# Reviewing a minibinder for shikimate kinase

A methionine in a loop of Enterococcus faecalis shikimate kinase offers a flexible, nonpolar side chain at a site rich in charged residues. The binder reviewed here has 67 residues and lays two helices across that site, the first against the methionine. All structures and shifts in binding are computed, with none measured.

Target sequence: MESIVLIGFMGAGKTTIGQSLANKLKMPHLDLDTALIEKIGRSIPDYFEKYGEAAFREQETQLLKELSKNTAVLSTGGGIVVGPENRSLLKSFQQVIYLHATPEELLKRITEDTENQRPLAIERSSKEIITLFESRKNFYEECAKMTIDTTNRSPEEIINEILQQLKE

Starting binder, the initial running best: RTLEEEALIILGYMEYYFDKYQEAKEQRKSGGATSEEVRYLRRGFLKYFTKFIDAYEELERRARANQ

Here is the predicted structure of the unmutated complex.
Amino acid sequence: MESIVLIGFMGAGKTTIGQSLANKLKMPHLDLDTALIEKIGRSIPDYFEKYGEAAFREQETQLLKELSKNTAVLSTGGGIVVGPENRSLLKSFQQVIYLHATPEELLKRITEDTENQRPLAIERSSKEIITLFESRKNFYEECAKMTIDTTNRSPEEIINEILQQLKE
Amino acid sequence: RTLEEEALIILGYMEYYFDKYQEAKEQRKSGGATSEEVRYLRRGFLKYFTKFIDAYEELERRARANQ
């Protein structure tokens, strides 16, 4: 089985689902952000700050290209679909899975932290998060070969649906 | 550095910390991450979340002023 790439908005569970899926398929799991940190020798925020977004996306594209030759389940950052080069590359993969949740579910995952004592910032945030979701939704849909709705579903339910659709 | 470029940098920080925070919370359930690690990542996320909202609101303000 060739590589399987998981894409989706931040908070969609890409790494958790990726690890579980890789275990079920007996494949390695690779987190693209972790691999980027190892490649560039610094944290992603530090790289952004020092070299800028365009330089980061170039590193991201090169690593994604290198990993396309591997047999693995790849978990990706939410912004992997922003650049047109990455979208073209993702469309060349045999399997790209979009882990979809509604904006309301994603906002819930961000805001339901009982340790969060900043309600004014959270109230300000819902419009901005929905706007970010909508700005990226078409890019995820463009790249995906399979879309899995994760809303109100357990990881086990999500994995079982992925495995079922992979048989088809 | 433009405000758009700064907002993209802030967004990258925010996305990184959020995903790592969610991973750490899951790993804590099995003993794979400490509560201190979880709190650190949460603080990073909240810091850059606030900065992102501030930057986005300023970009909206500038867009309205140019109408």

## Trial 1: L8R, I9L, F45I, E57H

The binder's Leu8, Ile9 and Phe45 rest on target Glu53, Phe48 and Ile110, respectively, and its Glu57 pairs with target Arg124. Changing all four, when compared with the running best, produces looser predicted binding. The variant cannot be placed reliably, so contacts offer no explanation. The starting design stays.

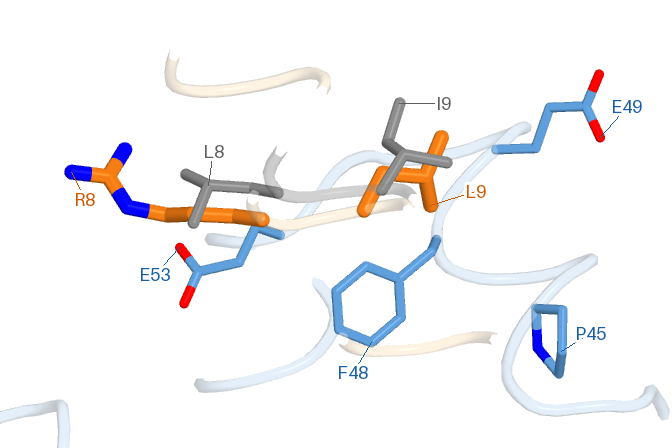
L8R and I9L, laid onto the earlier pose near target Phe48 and Glu53, with old side chains gray, new ones orange and target residues blue. Here and below, any dashes link polar atoms that lie close in one sampled model; the text goes by what most predictions agree on, which may be fewer bonds.

## Trial 2: E23F

Glu23, on the binder's first helix, lies against target Thr15 and near the like charge of target Asp31. In silico, E23F should raise affinity for the target. The ring covers target Thr15, Thr16 and Gln19, probably burying more surface while removing a repulsion. E23F is carried forward.

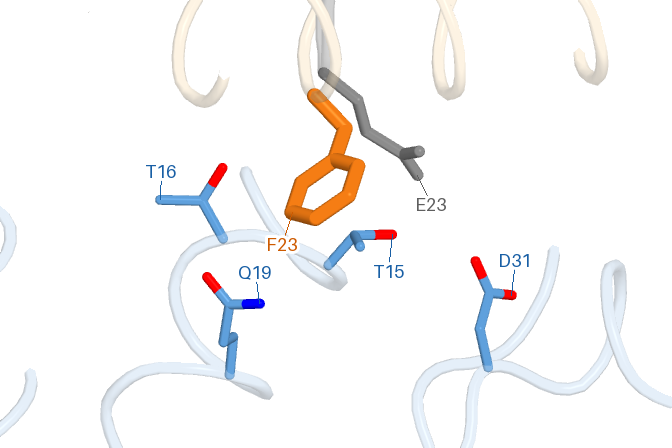
E23F beside target Thr15, Thr16, Gln19 and Asp31.

## Trial 3: E57R

On the binder's second helix, Glu57 forms a salt bridge with target Arg124. The modeled complex suggests that E57R leaves binding about the same. Arginine bridges to target Glu128 and hydrogen-bonds to the backbone of target Arg124, apparently trading one ion pair for another. The change is not kept.

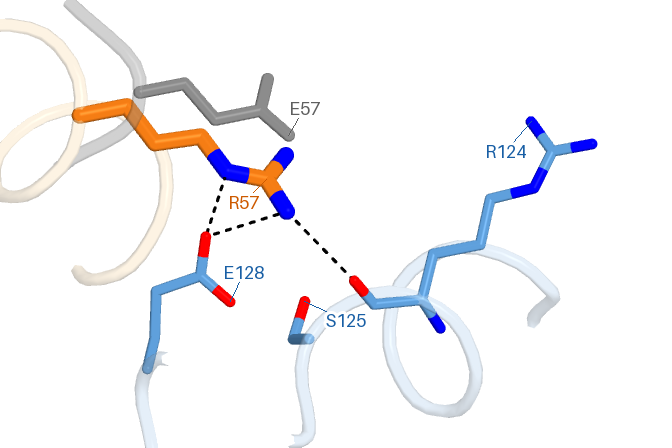
E57R with target Arg124, Ser125 and Glu128.

## Trial 4: L11E, Y13W, Q27L, F45V

Binder Leu11 touches target Leu132, and binder Tyr13 meets target Pro45 and Phe48. Binder Gln27 grazes target Gln19, while binder Phe45 sits on target Ile110 and Thr114. Relative to the running best, these changes are not expected to alter the association appreciably.

The pose shifts. The new Glu11 pairs with target Arg136, which loses its bridge to binder Glu15. The tryptophan lies on target Pro45 and Asp46, while the new leucine and valine make little contact. Gains and losses may cancel, and nothing is kept.

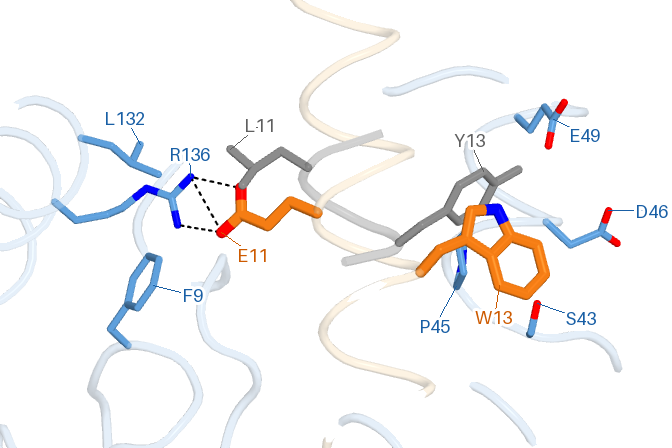
Y13W and L11E among target Pro45, Asp46, Leu132 and Arg136.

## Trial 5: Y16F, F23N, F49W, D54N

Binder Tyr16 contacts target Asp33, Ile37 and Ile44, and binder Phe23 covers the patch around target Thr15. Binder Phe49 meets target Thr114, Ala121 and Ser125, and binder Asp54 pairs with target Arg124. Together the changes produce looser predicted binding and are dropped.

The tryptophan finds broad contact, but the new Phe16 lacks target Ile37, the new Asn23 only brushes target Thr15, and the salt bridge disappears. Any of these losses could contribute.

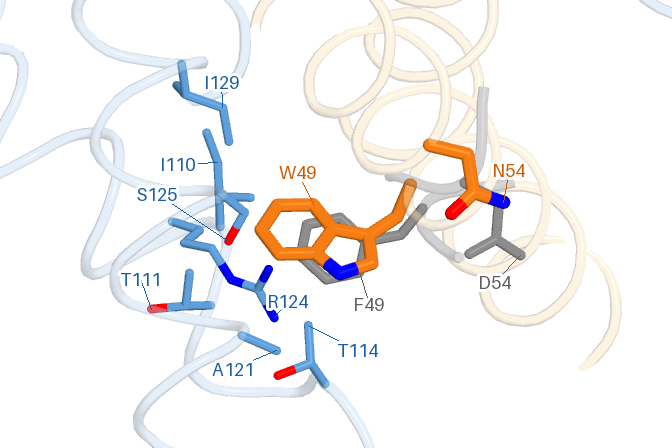
F49W and D54N near target Ile110, Thr114, Arg124 and Ser125.

## Trial 6: Y56A

Tyr56, on the binder's second helix, leans on target Glu128. In silico, Y56A should raise affinity greatly. The binder settles into a different pose, with the alanine against target Ile129, binder Ala7 and Leu8 on target Leu132, and binder Leu11 reaching target Phe9. The bulky ring probably obstructs a closer fit. Y56A joins the running best.

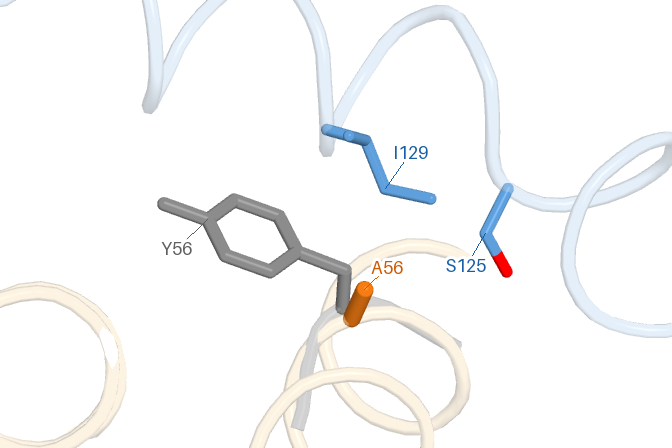
Y56A near target Ser125 and Ile129, with the old binder laid onto the new pose.

## Trial 7: A7Y

Ala7, early in the binder's first helix, now sits against target Leu132. The modeled complex suggests that A7Y, versus the running best, loosens binding. Tyrosine only skims that leucine, the pose moves, and binder Leu11 loses target Phe9 and Phe133. The ring seems too large for this close arrangement, so alanine stays.

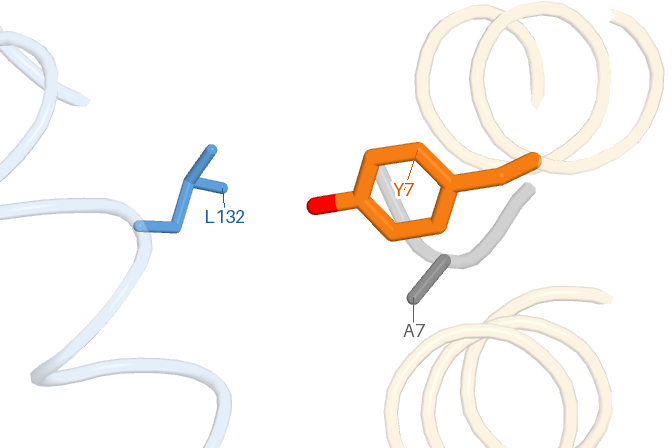
A7Y beside target Leu132.

## Trial 8: I53F

Ile53, on the binder's second helix, touches target Arg118 and Ile122. Relative to the running best, I53F is predicted to weaken the association sharply. The ring reaches target Leu107, Ile110, Ile122 and Ile129, but binder Leu11 and Glu15 lose target Phe9, and binder Phe49 loses target Ile110. Added bulk here may disrupt packing elsewhere. Isoleucine is retained.

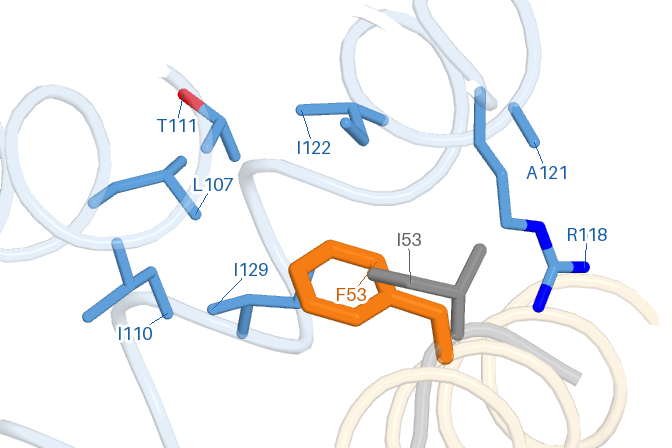
I53F among target Leu107, Ile110, Arg118, Ile122 and Ile129.

## Trial 9: L11V

Binder Leu11 nestles among target Phe9, Met10, Leu132 and Phe133. L11V, when compared with the running best, produces much looser computed binding. Valine keeps only target Leu132, and is probably too short to fill this hydrophobic pocket. Its branching near the backbone also suits a helix less well. Leucine stays.

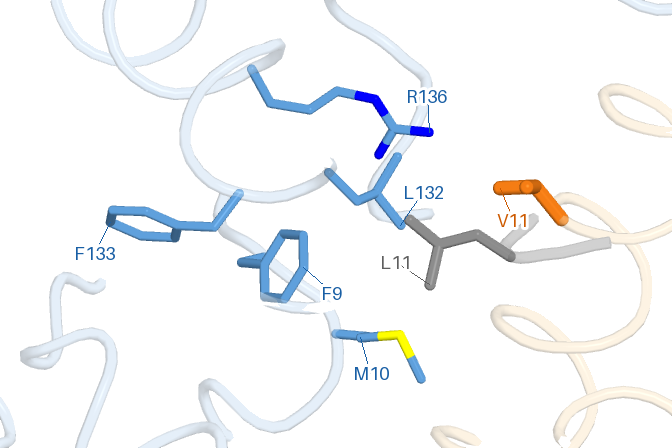
L11V with target Phe9, Met10, Leu132 and Phe133.

## Trial 10: F49A

From the second helix, binder Phe49 contacts target Ile110, Thr114 and Ile122. In silico, F49A should lower affinity. Alanine scarcely reaches target Thr114, and although binder Met14 and Phe52 pick up target Ile110, they apparently cannot replace the lost nonpolar surface. The change is dropped.

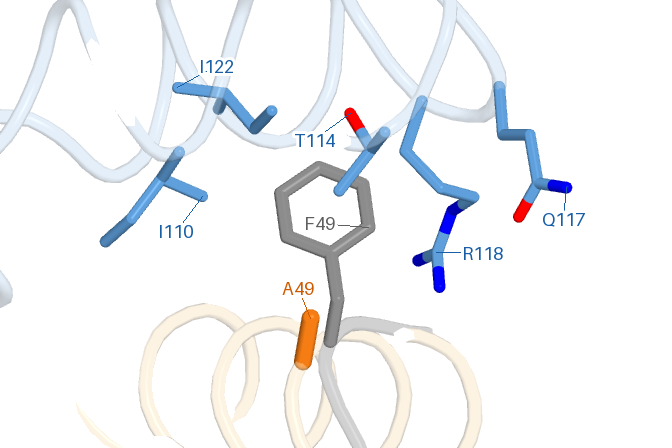
F49A near target Ile110, Thr114 and Ile122.

## Trial 11: Y13L, R39E, R42Y, F49L

Binder Tyr13 rests on target Pro45 and Phe48, and binder Arg39 has no lasting partner. Binder Arg42 hydrogen-bonds to the backbone of target Asp113, and binder Phe49 covers the patch around target Ile110. The modeled complex suggests that this set loosens binding, and it is not kept.

The new Leu13 preserves its predecessor's contacts, and the glutamate remains unengaged. The new Tyr42 loses the hydrogen bond, and the new Leu49 makes only glancing contact. These losses are plausible causes, though neither is isolated here.

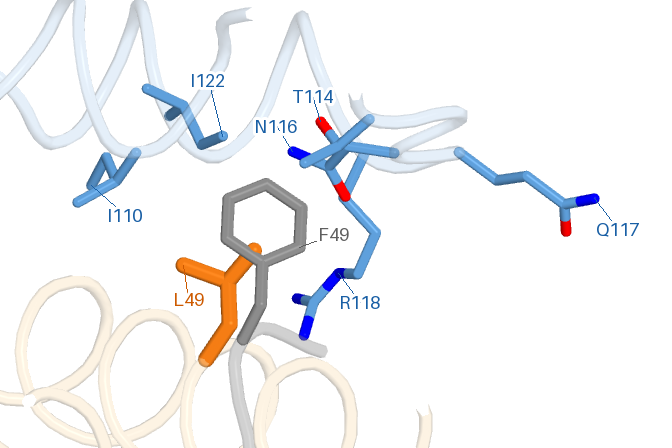
F49L near target Ile110, Thr114, Asn116 and Ile122.

## Trial 12: A7Y, Y13L, F18Y, Q22R

Along the first helix, binder Ala7 touches target Leu132, and binder Tyr13 meets target Pro45 and Phe48. Binder Phe18 lies among target Met10, Gly11, Ile110 and Asp113, and binder Gln22 hydrogen-bonds to that aspartate. Relative to the running best, the changes strengthen the predicted association, and all four are carried forward.

In a shifted pose, the new Tyr18 keeps the ring's packing and adds hydrogen bonds to target Asp113 and the backbones of target Arg109 and Ile110. The new Arg22 bridges to the same aspartate, despite lying near target Arg109. Binder Leu13 keeps the old contacts, binder Tyr7 has no stable partner, and binder Leu11 loses target Phe9 and Phe133. The polar network likely outweighs that loss, but no single change can be credited.

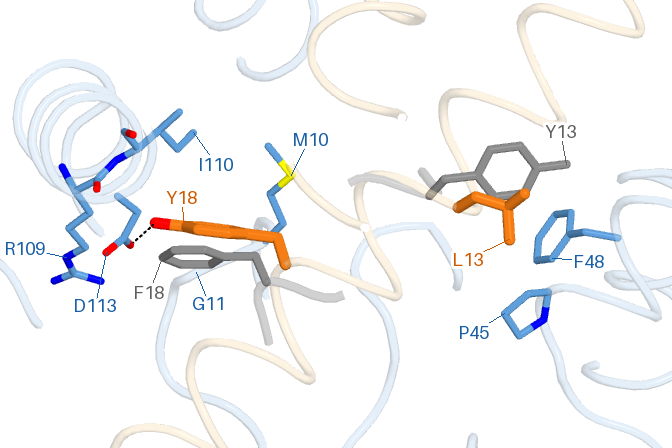
F18Y and Y13L with target Met10, Pro45, Phe48, Arg109, Ile110 and Asp113.

## Trial 13: Q27L

Binder Gln27 makes only slight contact with target Gln19. Q27L, when compared with the running best, produces roughly equivalent predicted binding. Leucine's contact is just as marginal, suggesting that the position is too peripheral to matter much. Glutamine stays.

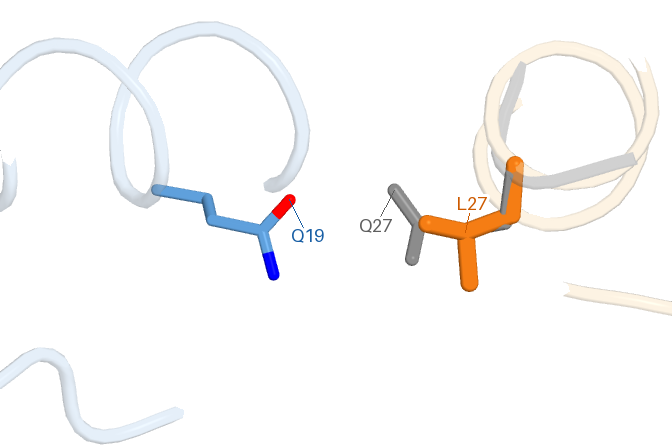
Q27L beside target Gln19.

## Trial 14: F49L

In the current pose, binder Phe49 touches target Ile110, Thr114, Ser125 and Ile129. In silico, F49L should leave affinity about the same. Leucine retains only target Ser125, while binder Phe45 gains target Ile110. A medium-sized hydrophobe with a neighbor's help may suffice, although the alanine comparison comes from a different pose. Phenylalanine is retained.

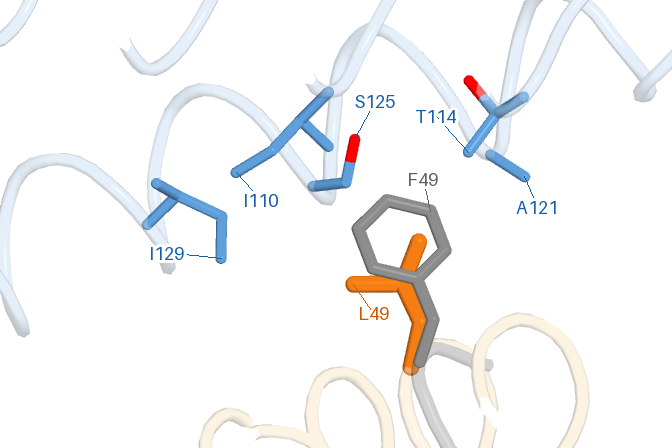
F49L among target Ile110, Thr114, Ser125 and Ile129.

## Trial 15: Y21E

Tyr21, on the binder's first helix, lies against target Asp113 and hydrogen-bonds to it. The modeled complex suggests that Y21E loosens binding severely. Glutamate finds no steady partner, and binder Tyr18 loses its hydrogen bonds to the target backbone. A negative charge near the aspartate probably unsettles the surrounding network. The change is dropped.

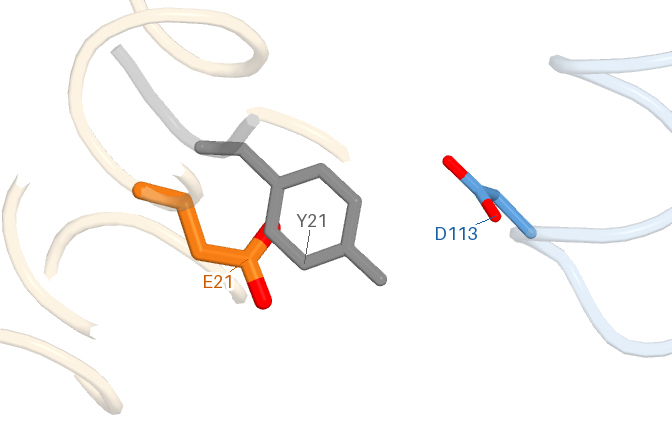
Y21E beside target Asp113.

## Trial 16: R1A, E15R, F52H, E60A

Binder Arg1 hydrogen-bonds to the backbone of target Glu49, and binder Glu15 touches target Met10 and pairs with target Arg136. Binder Phe52 rests on target Glu128 and Leu132, and binder Glu60 bridges to target Lys127. Relative to the running best, these changes greatly weaken the modeled association, and none is kept.

Both alanines disengage, and the histidine exchanges target Leu132 for Ser125. The new Arg15 sits near the target's Arg57 and Arg136. That repulsion is a likely contributor, though its share cannot be separated.

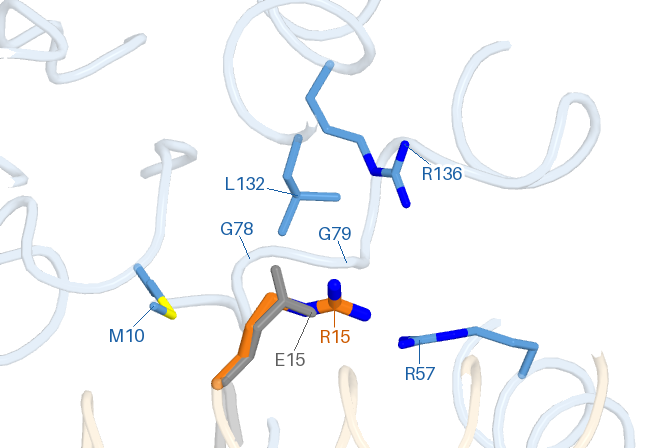
E15R near target Met10, Arg57, Gly78 and Arg136.

## Trial 17: R42I

Binder Arg42 reaches from the second helix to hydrogen-bond with the backbone of target Asp113. R42I produces predicted binding comparable to the running best. Isoleucine meets target Gln117, and binder Phe45 gains target Met10 and Ile110, perhaps offsetting the lost bond. Arginine stays.

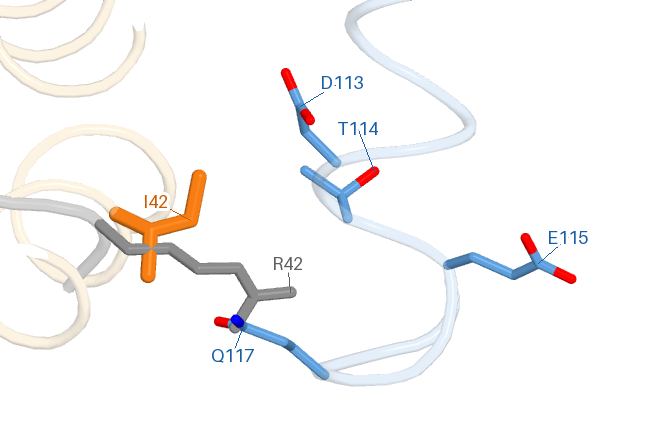
R42I with target Asp113, Thr114, Glu115 and Gln117.

## Trial 18: L13M

Binder Leu13 covers target Pro45 and Phe48. In silico, L13M should have little effect on affinity. Methionine keeps both and adds target Glu49, which loses its hydrogen bond to binder Tyr48. The patch seems to accept either nonpolar chain, and leucine remains.

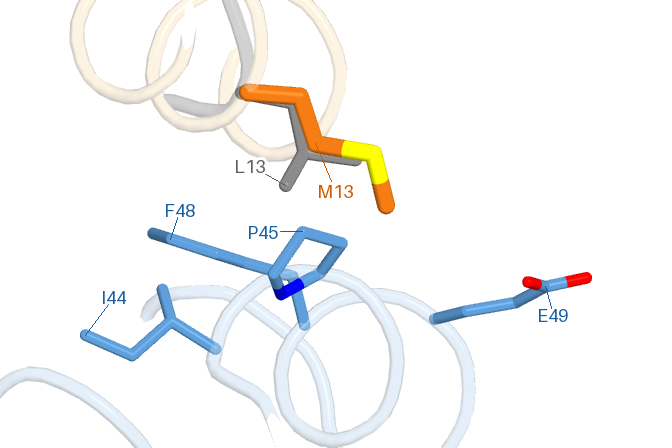
L13M near target Pro45, Phe48 and Glu49.

## Trial 19: I9L

Binder Ile9 sits against target Phe48 and Gly52. The modeled complex suggests that I9L leaves binding essentially unchanged. Leucine keeps the aromatic contact and loses the glycine, which presumably contributes little. The change is not adopted.

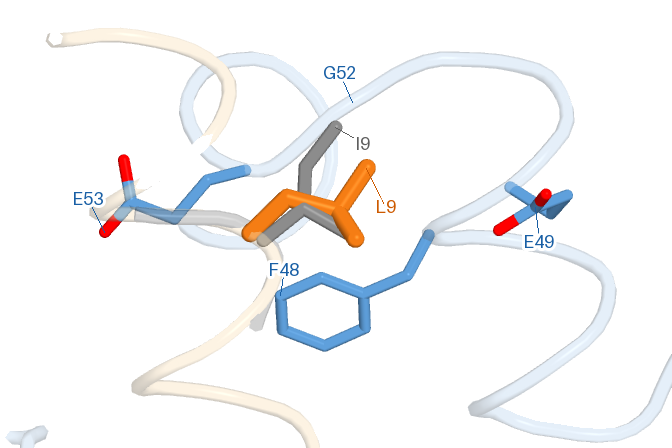
I9L beside target Phe48 and Gly52.

## What the target wants

The best design overall is that of trial 12, carrying A7Y, Y13L, F18Y, Q22R, E23F and Y56A. It is predicted to bind far more tightly than the start.

Final binder: RTLEEEYLIILGLMEYYYDKYRFAKEQRKSGGATSEEVRYLRRGFLKYFTKFIDAAEELERRARANQ

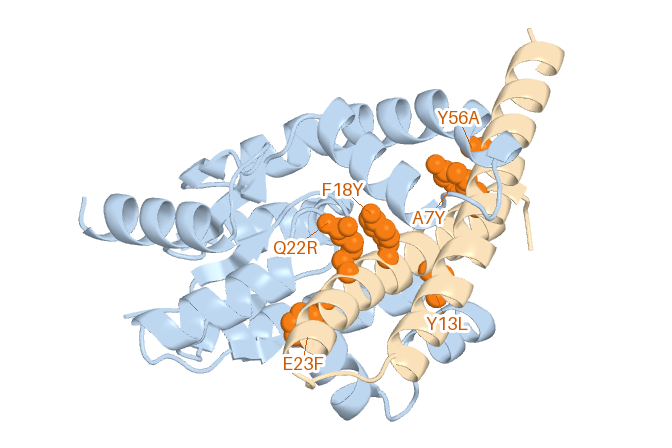
The final complex, with the target pale blue, the binder pale orange and side chains that differ from the start as orange spheres.

On the binder's first helix, the predictions favor leucine at 11 against target Leu132, phenylalanine at 23 over target Thr15, and tyrosine at 21 beside target Asp113. Binder Tyr18 and Arg22 appear to reinforce the network around that aspartate, and binder Glu15 suits target Arg136 while resting on Met10, though evidence for these three comes from combined changes.

On the second helix, they favor a substantial hydrophobe at 49, isoleucine over phenylalanine at 53, and a small residue at 56. Binder positions 9, 13, 27, 42 and 57 tolerate the single changes tried. Binder Tyr7 is carried along with its group and is unfavorable when introduced alone.

The predictions argue against shortening binder position 11, cutting 49 to alanine, placing aromatic bulk at 53 or 56, and putting an acid at 21 or 23. A positive charge at 15 is probably also best avoided.